# Side-chain swaps in a minibinder against a HigA antidote protein

The starting design is a helical minibinder of 83 residues that rests mainly its first and fifth helices against the target, a HigA family addiction module antidote protein.

Target sequence: MAKLLDEIHPGEILIEDFLRPMGISARRLASDIDVSPSRISEIIHGHRPITADTALRLGLFFGMEPRFWLNLQAEYDMRMAERQARDKIAPRIRSLEGRGQDVRRRSSLHPRNS

Starting design: MPIPELIEALKALKGSIAGVAKALIEDPEIRAEALEIFLDYLDEEDRPEFAKKYAEILEANRGDPGEALADIQVFAIILKRRR

The predicted pose of the binder on its target:
Amino acid sequence: MAKLLDEIHPGEILIEDFLRPMGISARRLASDIDVSPSRISEIIHGHRPITADTALRLGLFFGMEPRFWLNLQAEYDMRMAERQARDKIAPRIRSLEGRGQDVRRRSSLHPRNS
Amino acid sequence: MPIPELIEALKALKGSIAGVAKALIEDPEIRAEALEIFLDYLDEEDRPEFAKKYAEILEANRGDPGEALADIQVFAIILKRRR
Repeated sequence: MAKLLDEIHPGEILIEDFLRPMGISARRLASDIDVSPSRISEIIHGHRPITADTALRLGLFFGMEPRFWLNLQAEYDMRMAERQARDKIAPRIRSLEGRGQDVRRRSSLHPRNS
Repeated sequence: MPIPELIEALKALKGSIAGVAKALIEDPEIRAEALEIFLDYLDEEDRPEFAKKYAEILEANRGDPGEALADIQVFAIILKRRR
């Protein structure tokens, strides 16, 4: 079931599900992970993506796998792309599976795409 | 439950998130216990979808337990916030 426009930005998870319940201010977080307060503010407000550098710092701070944050960002990015751009992108793609060439279509190793 | 509590419940299984991640691949009992923790976090209508994806992510990431756990956690959060 497809979601509407309210896809959750990773910054919302950071502020609402981590910082606020733990009583940690954005400024304290920025200080403790050695980044500018503006970087944290922009992430929290949805204006900046979480990069690998920030994901590493957050993971070390919270005692988590750093990839959690990066994968959260990647999931958000993919859901936005699916919702906002798929219909414009898909027609322009010459899919290998759907091209009618005999190489990939007949093998039991490549189940029918339905 | 809040996400920090979910993470602490997982840590309690092996003393660290890294230990849990490895055990999800290697230890069926821990895998089942962790699944129950995730299901308790989720709303009931999302549990079947999560359980299927849980198994799929673990199978797809046998060589990278940390990636498997990270993907599982992200999926759980997305399902929870979808409500």

Binder helix 1 covers target Asp17, Phe18, Met22 and Met64. Helix 5 runs along target Arg67, Phe68, Asn71, Leu72 and Glu75, and its far end reaches target Ile8, Glu12, Ile13 and Asp17. All structures and binding outcomes here are computed, not measured.

Each design makes one swap in the baseline, the best design so far.

## 1. V74N

Problem: What does V74N, in binder helix 5, do?

Solution: Predicted affinity falls. Val74 sits against target Phe68, Asn71 and Leu72, whereas the asparagine design cannot be placed reliably. A polar amide probably suits this largely greasy patch poorly, and valine stays.

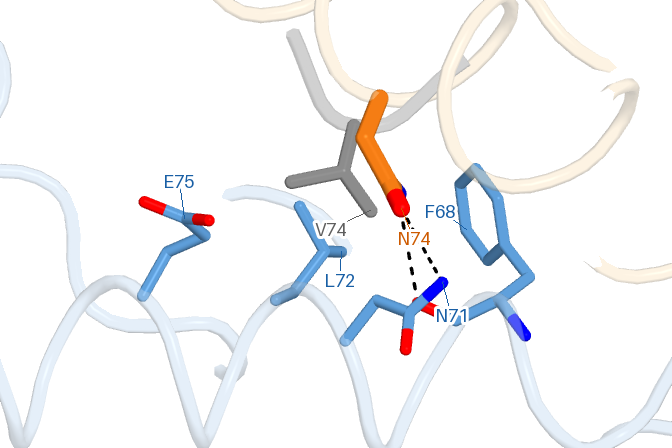
V74N beside target Phe68, Asn71 and Leu72, with the old side chain gray, the new one orange and target residues blue. Only one of the repeated predictions is pictured each time, with dashes for its possible hydrogen bonds; the text counts only contacts that most of the models share.

## 2. I17S

Problem: How does I17S, in helix 2, fare?

Solution: It outperforms the baseline in silico. Ile17 only grazes target Gly63 and Glu65, while serine settles against target Met64, and binder Pro4 gains contact with target Phe18. A smaller side chain may let this target loop fit more closely. I17S is carried forward.

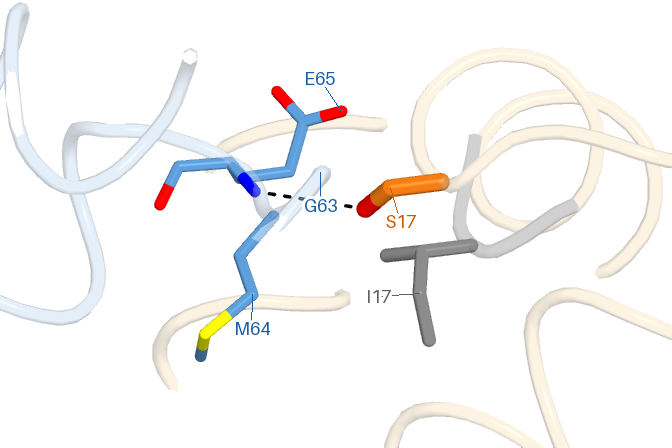
I17S with target Gly63, Met64 and Glu65.

## 3. R81V

Problem: What follows from R81V, near the end of helix 5?

Solution: The design underperforms in silico. Both side chains touch target Ile8, but only arginine forms salt bridges with target Glu12 and Asp17. Losing that charge pairing is the likely cost, so Arg81 remains.

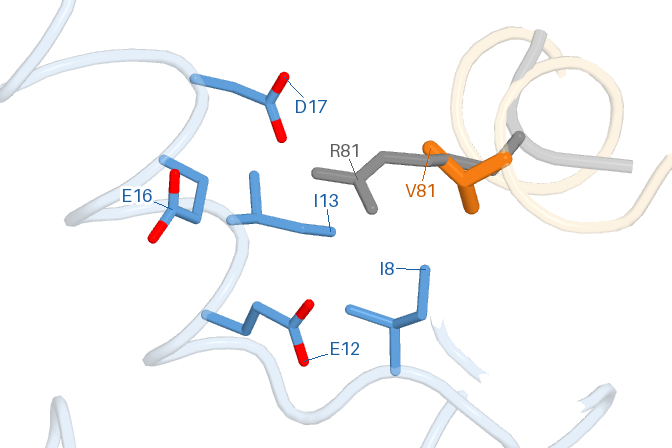
R81V with target Ile8, Glu12 and Asp17.

## 4. A70W

Problem: How does A70W, in helix 5, compare with the baseline?

Solution: Predicted affinity falls. Ala70 lies against target Arg67 and Phe68. Tryptophan hydrogen-bonds to the backbone of target Phe68 and spreads over Phe68, Asn71, Leu72 and Glu75, but the binder shifts. Its Ile78 gains target Leu5, while its Ser17, Glu67 and Asp71 lose interactions with target Met64, Arg67 and Asn71, respectively. The large ring seems to disrupt more than it adds, and alanine is kept.

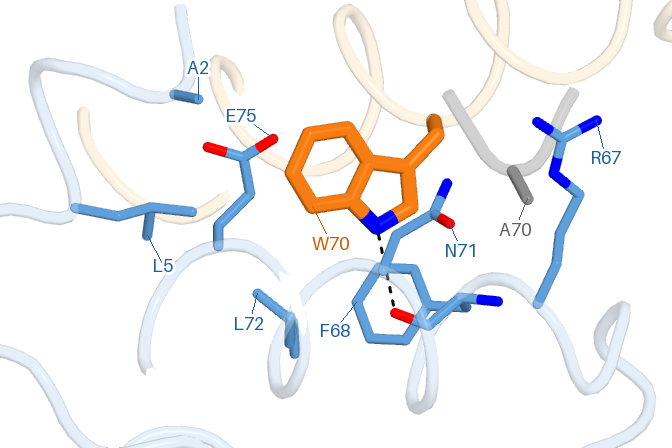
A70W with target Arg67, Phe68, Asn71, Leu72 and Glu75.

## 5. L69K

Problem: What is the effect of L69K, also in helix 5?

Solution: Predicted affinity falls sharply. Leu69 merely brushes target Glu65, yet the lysine design has no dependable binding position. Target contacts do not explain the loss; leucine may instead support the binder's own fold. The swap is dropped.

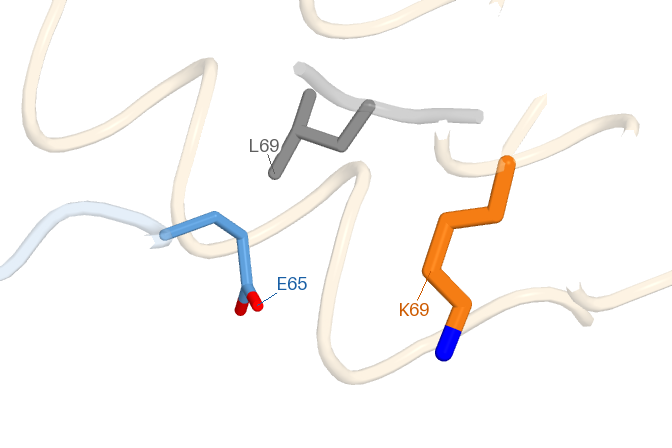
L69K laid onto the earlier design's pose, near target Glu65.

## 6. E67F

Problem: Does E67F, in helix 5, change the prediction?

Solution: Predicted affinity holds about level. Binder Glu67 lies against target Arg67 and forms a salt bridge with it, whereas phenylalanine leans on target Asn71. Binder Ile78 gains target Ile8, but binder Asp71 loses its hydrogen bond to target Asn71. Gains and losses may cancel, and the baseline keeps glutamate.

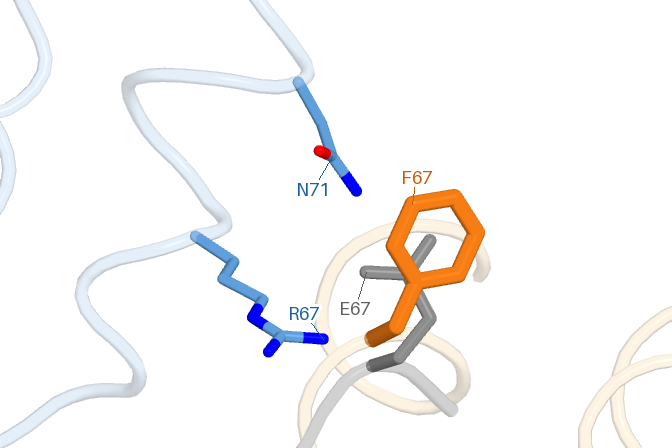
E67F with target Arg67 and Asn71.

## 7. I78E

Problem: What happens with I78E, late in helix 5?

Solution: This design underperforms by a wide margin in silico. Ile78 rests against target Glu75, and with glutamate the modelled complex becomes uncertain. The swap plausibly trades nonpolar packing for repulsion between like charges. Isoleucine stays.

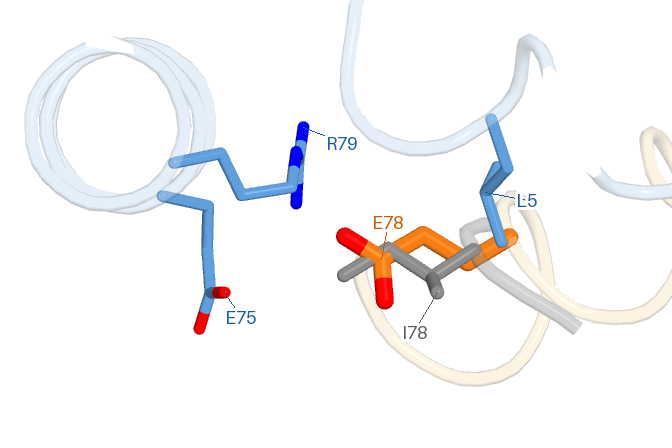
I78E with target Leu5, Glu75 and Arg79.

## 8. A70Q

Problem: How does the binder respond to A70Q in helix 5?

Solution: Predicted affinity falls steeply. Alanine's fit against target Arg67 and Phe68 gives way to a complex with no trustworthy arrangement. Together with A70W, this suggests that space is tight, though size alone cannot explain why glutamine costs more than tryptophan. Ala70 is retained.

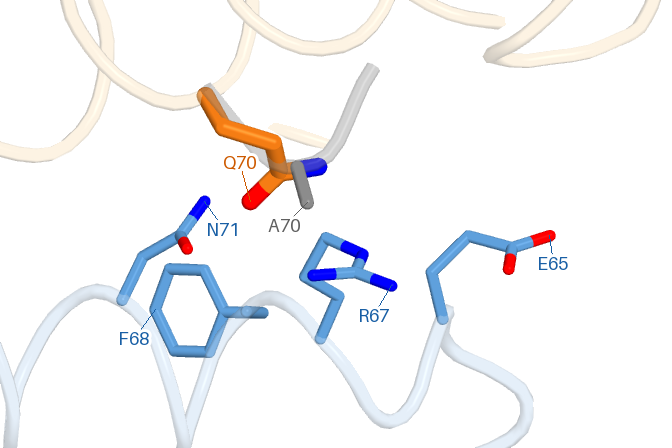
A70Q with target Glu65, Arg67, Phe68 and Asn71.

## 9. E67N

Problem: What does E67N, in helix 5, do?

Solution: Predicted affinity rises. Asparagine gives up glutamate's salt bridge to target Arg67, but still lies against that residue and hydrogen-bonds to both it and target Asn71. A short amide, able to donate and accept hydrogen bonds, appears well matched to these neighbours. E67N joins I17S in the baseline.

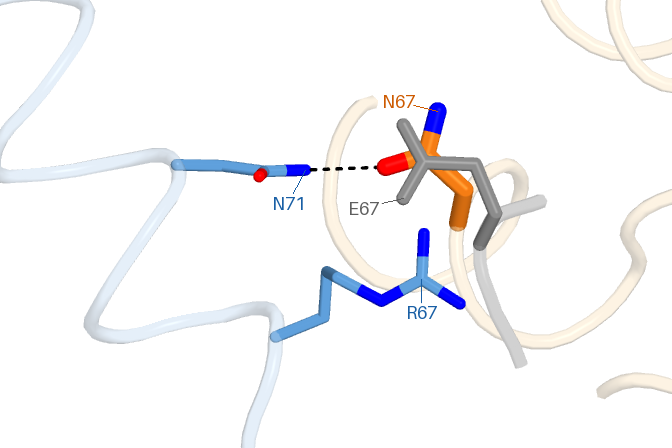
E67N with target Arg67 and Asn71.

## 10. V74R

Problem: Where does V74R, in helix 5, leave the design?

Solution: It underperforms in silico. Arginine keeps valine's contacts with target Asn71 and Leu72 but misses Phe68, and binder Asp71 loses its hydrogen bond to target Asn71. Binder Lys11 and Ile78 pick up target Gly63 and Leu72, respectively, apparently without compensating. As with V74N, the patch seems to prefer a compact hydrophobic group, and Val74 stays.

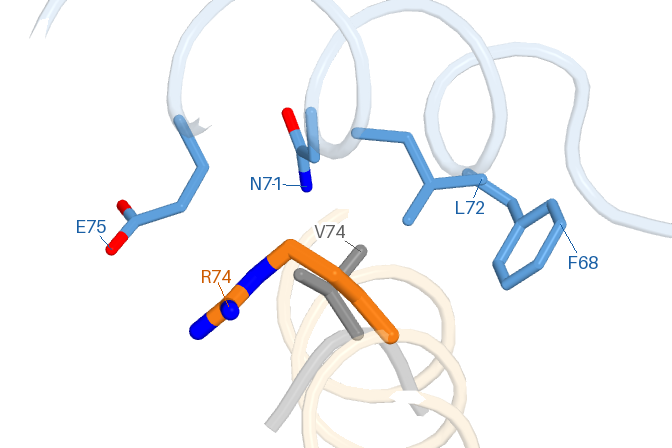
V74R with target Phe68, Asn71 and Leu72.

## 11. S17W

Problem: What comes of S17W, in helix 2?

Solution: Predicted affinity falls. In the current baseline, Ser17 touches target Met64 and hydrogen-bonds to the backbone of target Glu65. Tryptophan contacts both but lacks that bond. Hydrogen bonds from the binder's Ala18 backbone to target Glu65, and from its Asn67 to target Arg67, also disappear. The bulky ring may hold the loop away, and the swap is discarded.

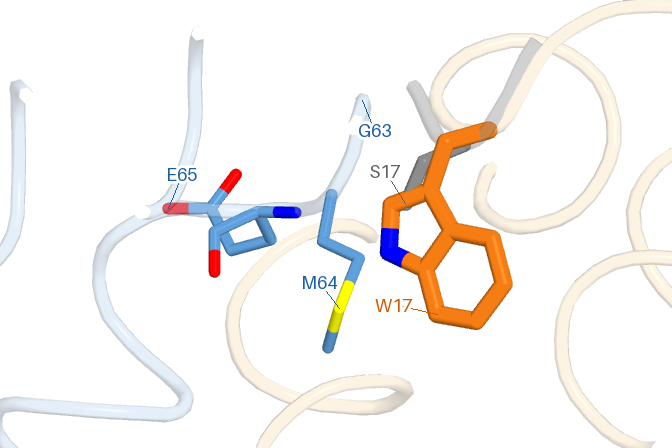
S17W with target Gly63, Met64 and Glu65.

## 12. S17F

Problem: How does S17F fare at the same position?

Solution: The design underperforms in silico. Phenylalanine still meets target Met64, but the hydrogen bonds that binder Ser17 and Ala18 make to target Glu65 are gone. Isoleucine, tryptophan and phenylalanine all trail serine, suggesting a site for a small polar residue. Serine remains.

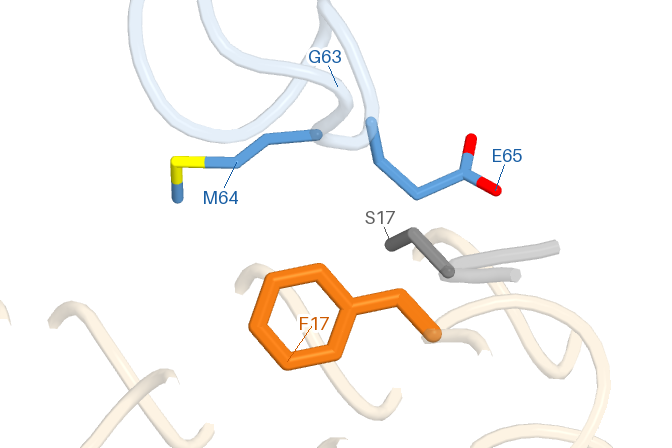
S17F with target Gly63, Met64 and Glu65.

## 13. N67Q

Problem: What happens when N67Q lengthens this helix 5 side chain by one carbon?

Solution: Predicted affinity falls. Glutamine preserves the packing and hydrogen bond with target Arg67 but loses the bond to target Asn71, and binder Ala70 loses contact with target Phe68. Since the amide group is the same, its placement probably makes the difference. Asn67 is kept.

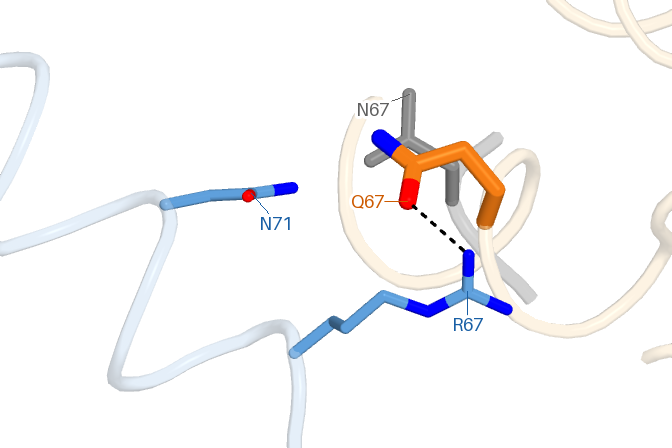
N67Q with target Arg67 and Asn71.

## 14. D71F

Problem: How does D71F, in helix 5, compare?

Solution: In silico, it underperforms heavily. Binder Asp71 hydrogen-bonds to target Asn71, while phenylalanine scarcely reaches target Asn71 or Glu75. Binder Ser17 also loses its bond to the backbone of target Glu65. The ring seems to remove a polar anchor while offering little packing, so aspartate stays.

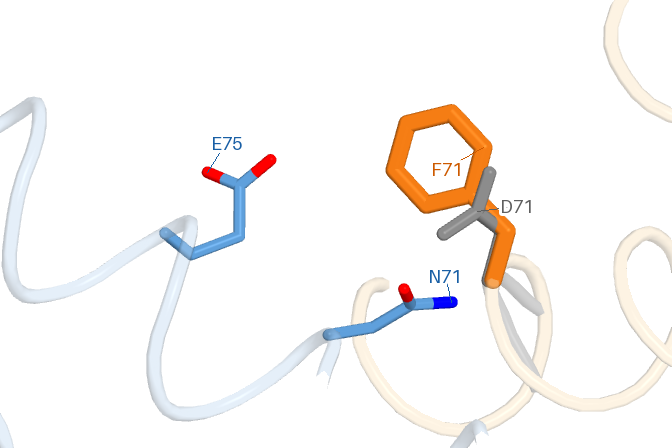
D71F with target Asn71 and Glu75.

## 15. D64W

Problem: What is the effect of D64W, in the loop before helix 5?

Solution: Predicted affinity falls. Binder Asp64 forms a salt bridge with target Arg67, whereas tryptophan finds no lasting partner on the target. The missing charge pair likely accounts for the decline, and the baseline is unchanged.

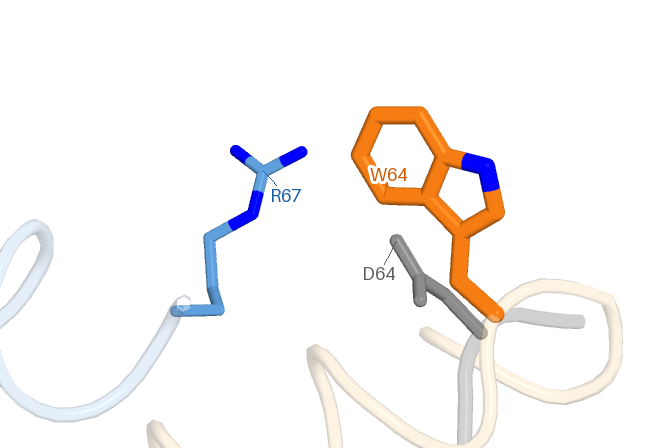
D64W with target Arg67.

## 16. I3F

Problem: What does I3F, in helix 1, do?

Solution: It outperforms the baseline in silico. Ile3 touches target Asp17 and Phe18, while phenylalanine contacts target Phe18 and Phe68. Binder Ile77 also gains contact with target Asp17. An aromatic ring probably fills the space beside the target's phenylalanines more completely. I3F is carried forward.

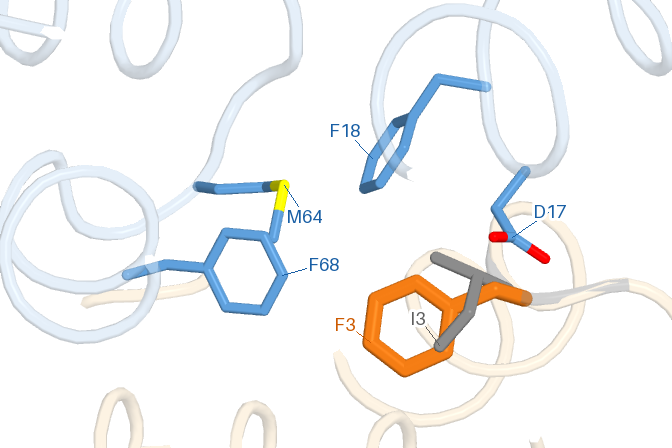
I3F with target Asp17, Phe18, Met64 and Phe68.

## What the target wants from a binder

The best design overall is I3F+I17S+E67N. It far outperforms the starting design in silico, and its interface is modelled with confidence.

Final design: MPFPELIEALKALKGSSAGVAKALIEDPEIRAEALEIFLDYLDEEDRPEFAKKYAEILEANRGDPGNALADIQVFAIILKRRR

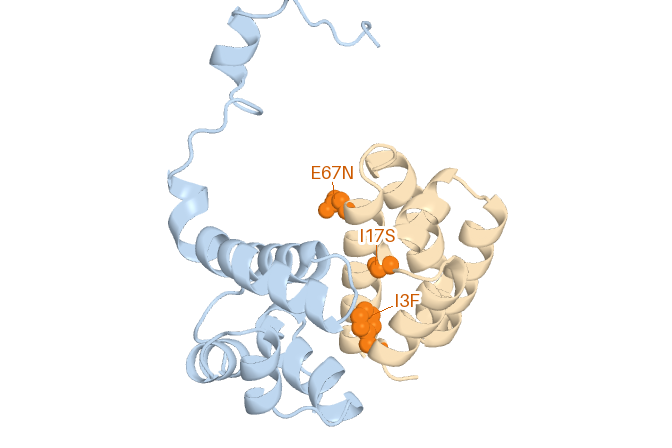
The whole final complex, with the target pale blue, the binder pale orange and the side chains of I3F+I17S+E67N as orange spheres.

The predictions favor a hydrophobic center built around target Phe68. On the binder, that means an aromatic ring at position 3, a small alanine at 70 and a compact valine at 74, with Gln73 and Ile77 also lying against that target ring. Nonpolar side chains are preferred at binder positions 69 and 78, although the role of Leu69 may be indirect.

Around this center, the predictions favor short polar side chains: binder Ser17 against the target's Met64 and Glu65 loop, binder Asn67 linking target Arg67 and Asn71, and binder Asp71 bonding to target Asn71. They also favor complementary charges at the edges, with binder Asp64 facing target Arg67 and binder Arg81 facing target Glu12 and Asp17.

The swaps to avoid, by these predictions, add bulk at binder positions 17 or 70, make 74 polar, put lysine at 69 or glutamate at 78, lengthen the amide at 67, or replace the charged residues at 64, 71 or 81 with hydrophobic ones.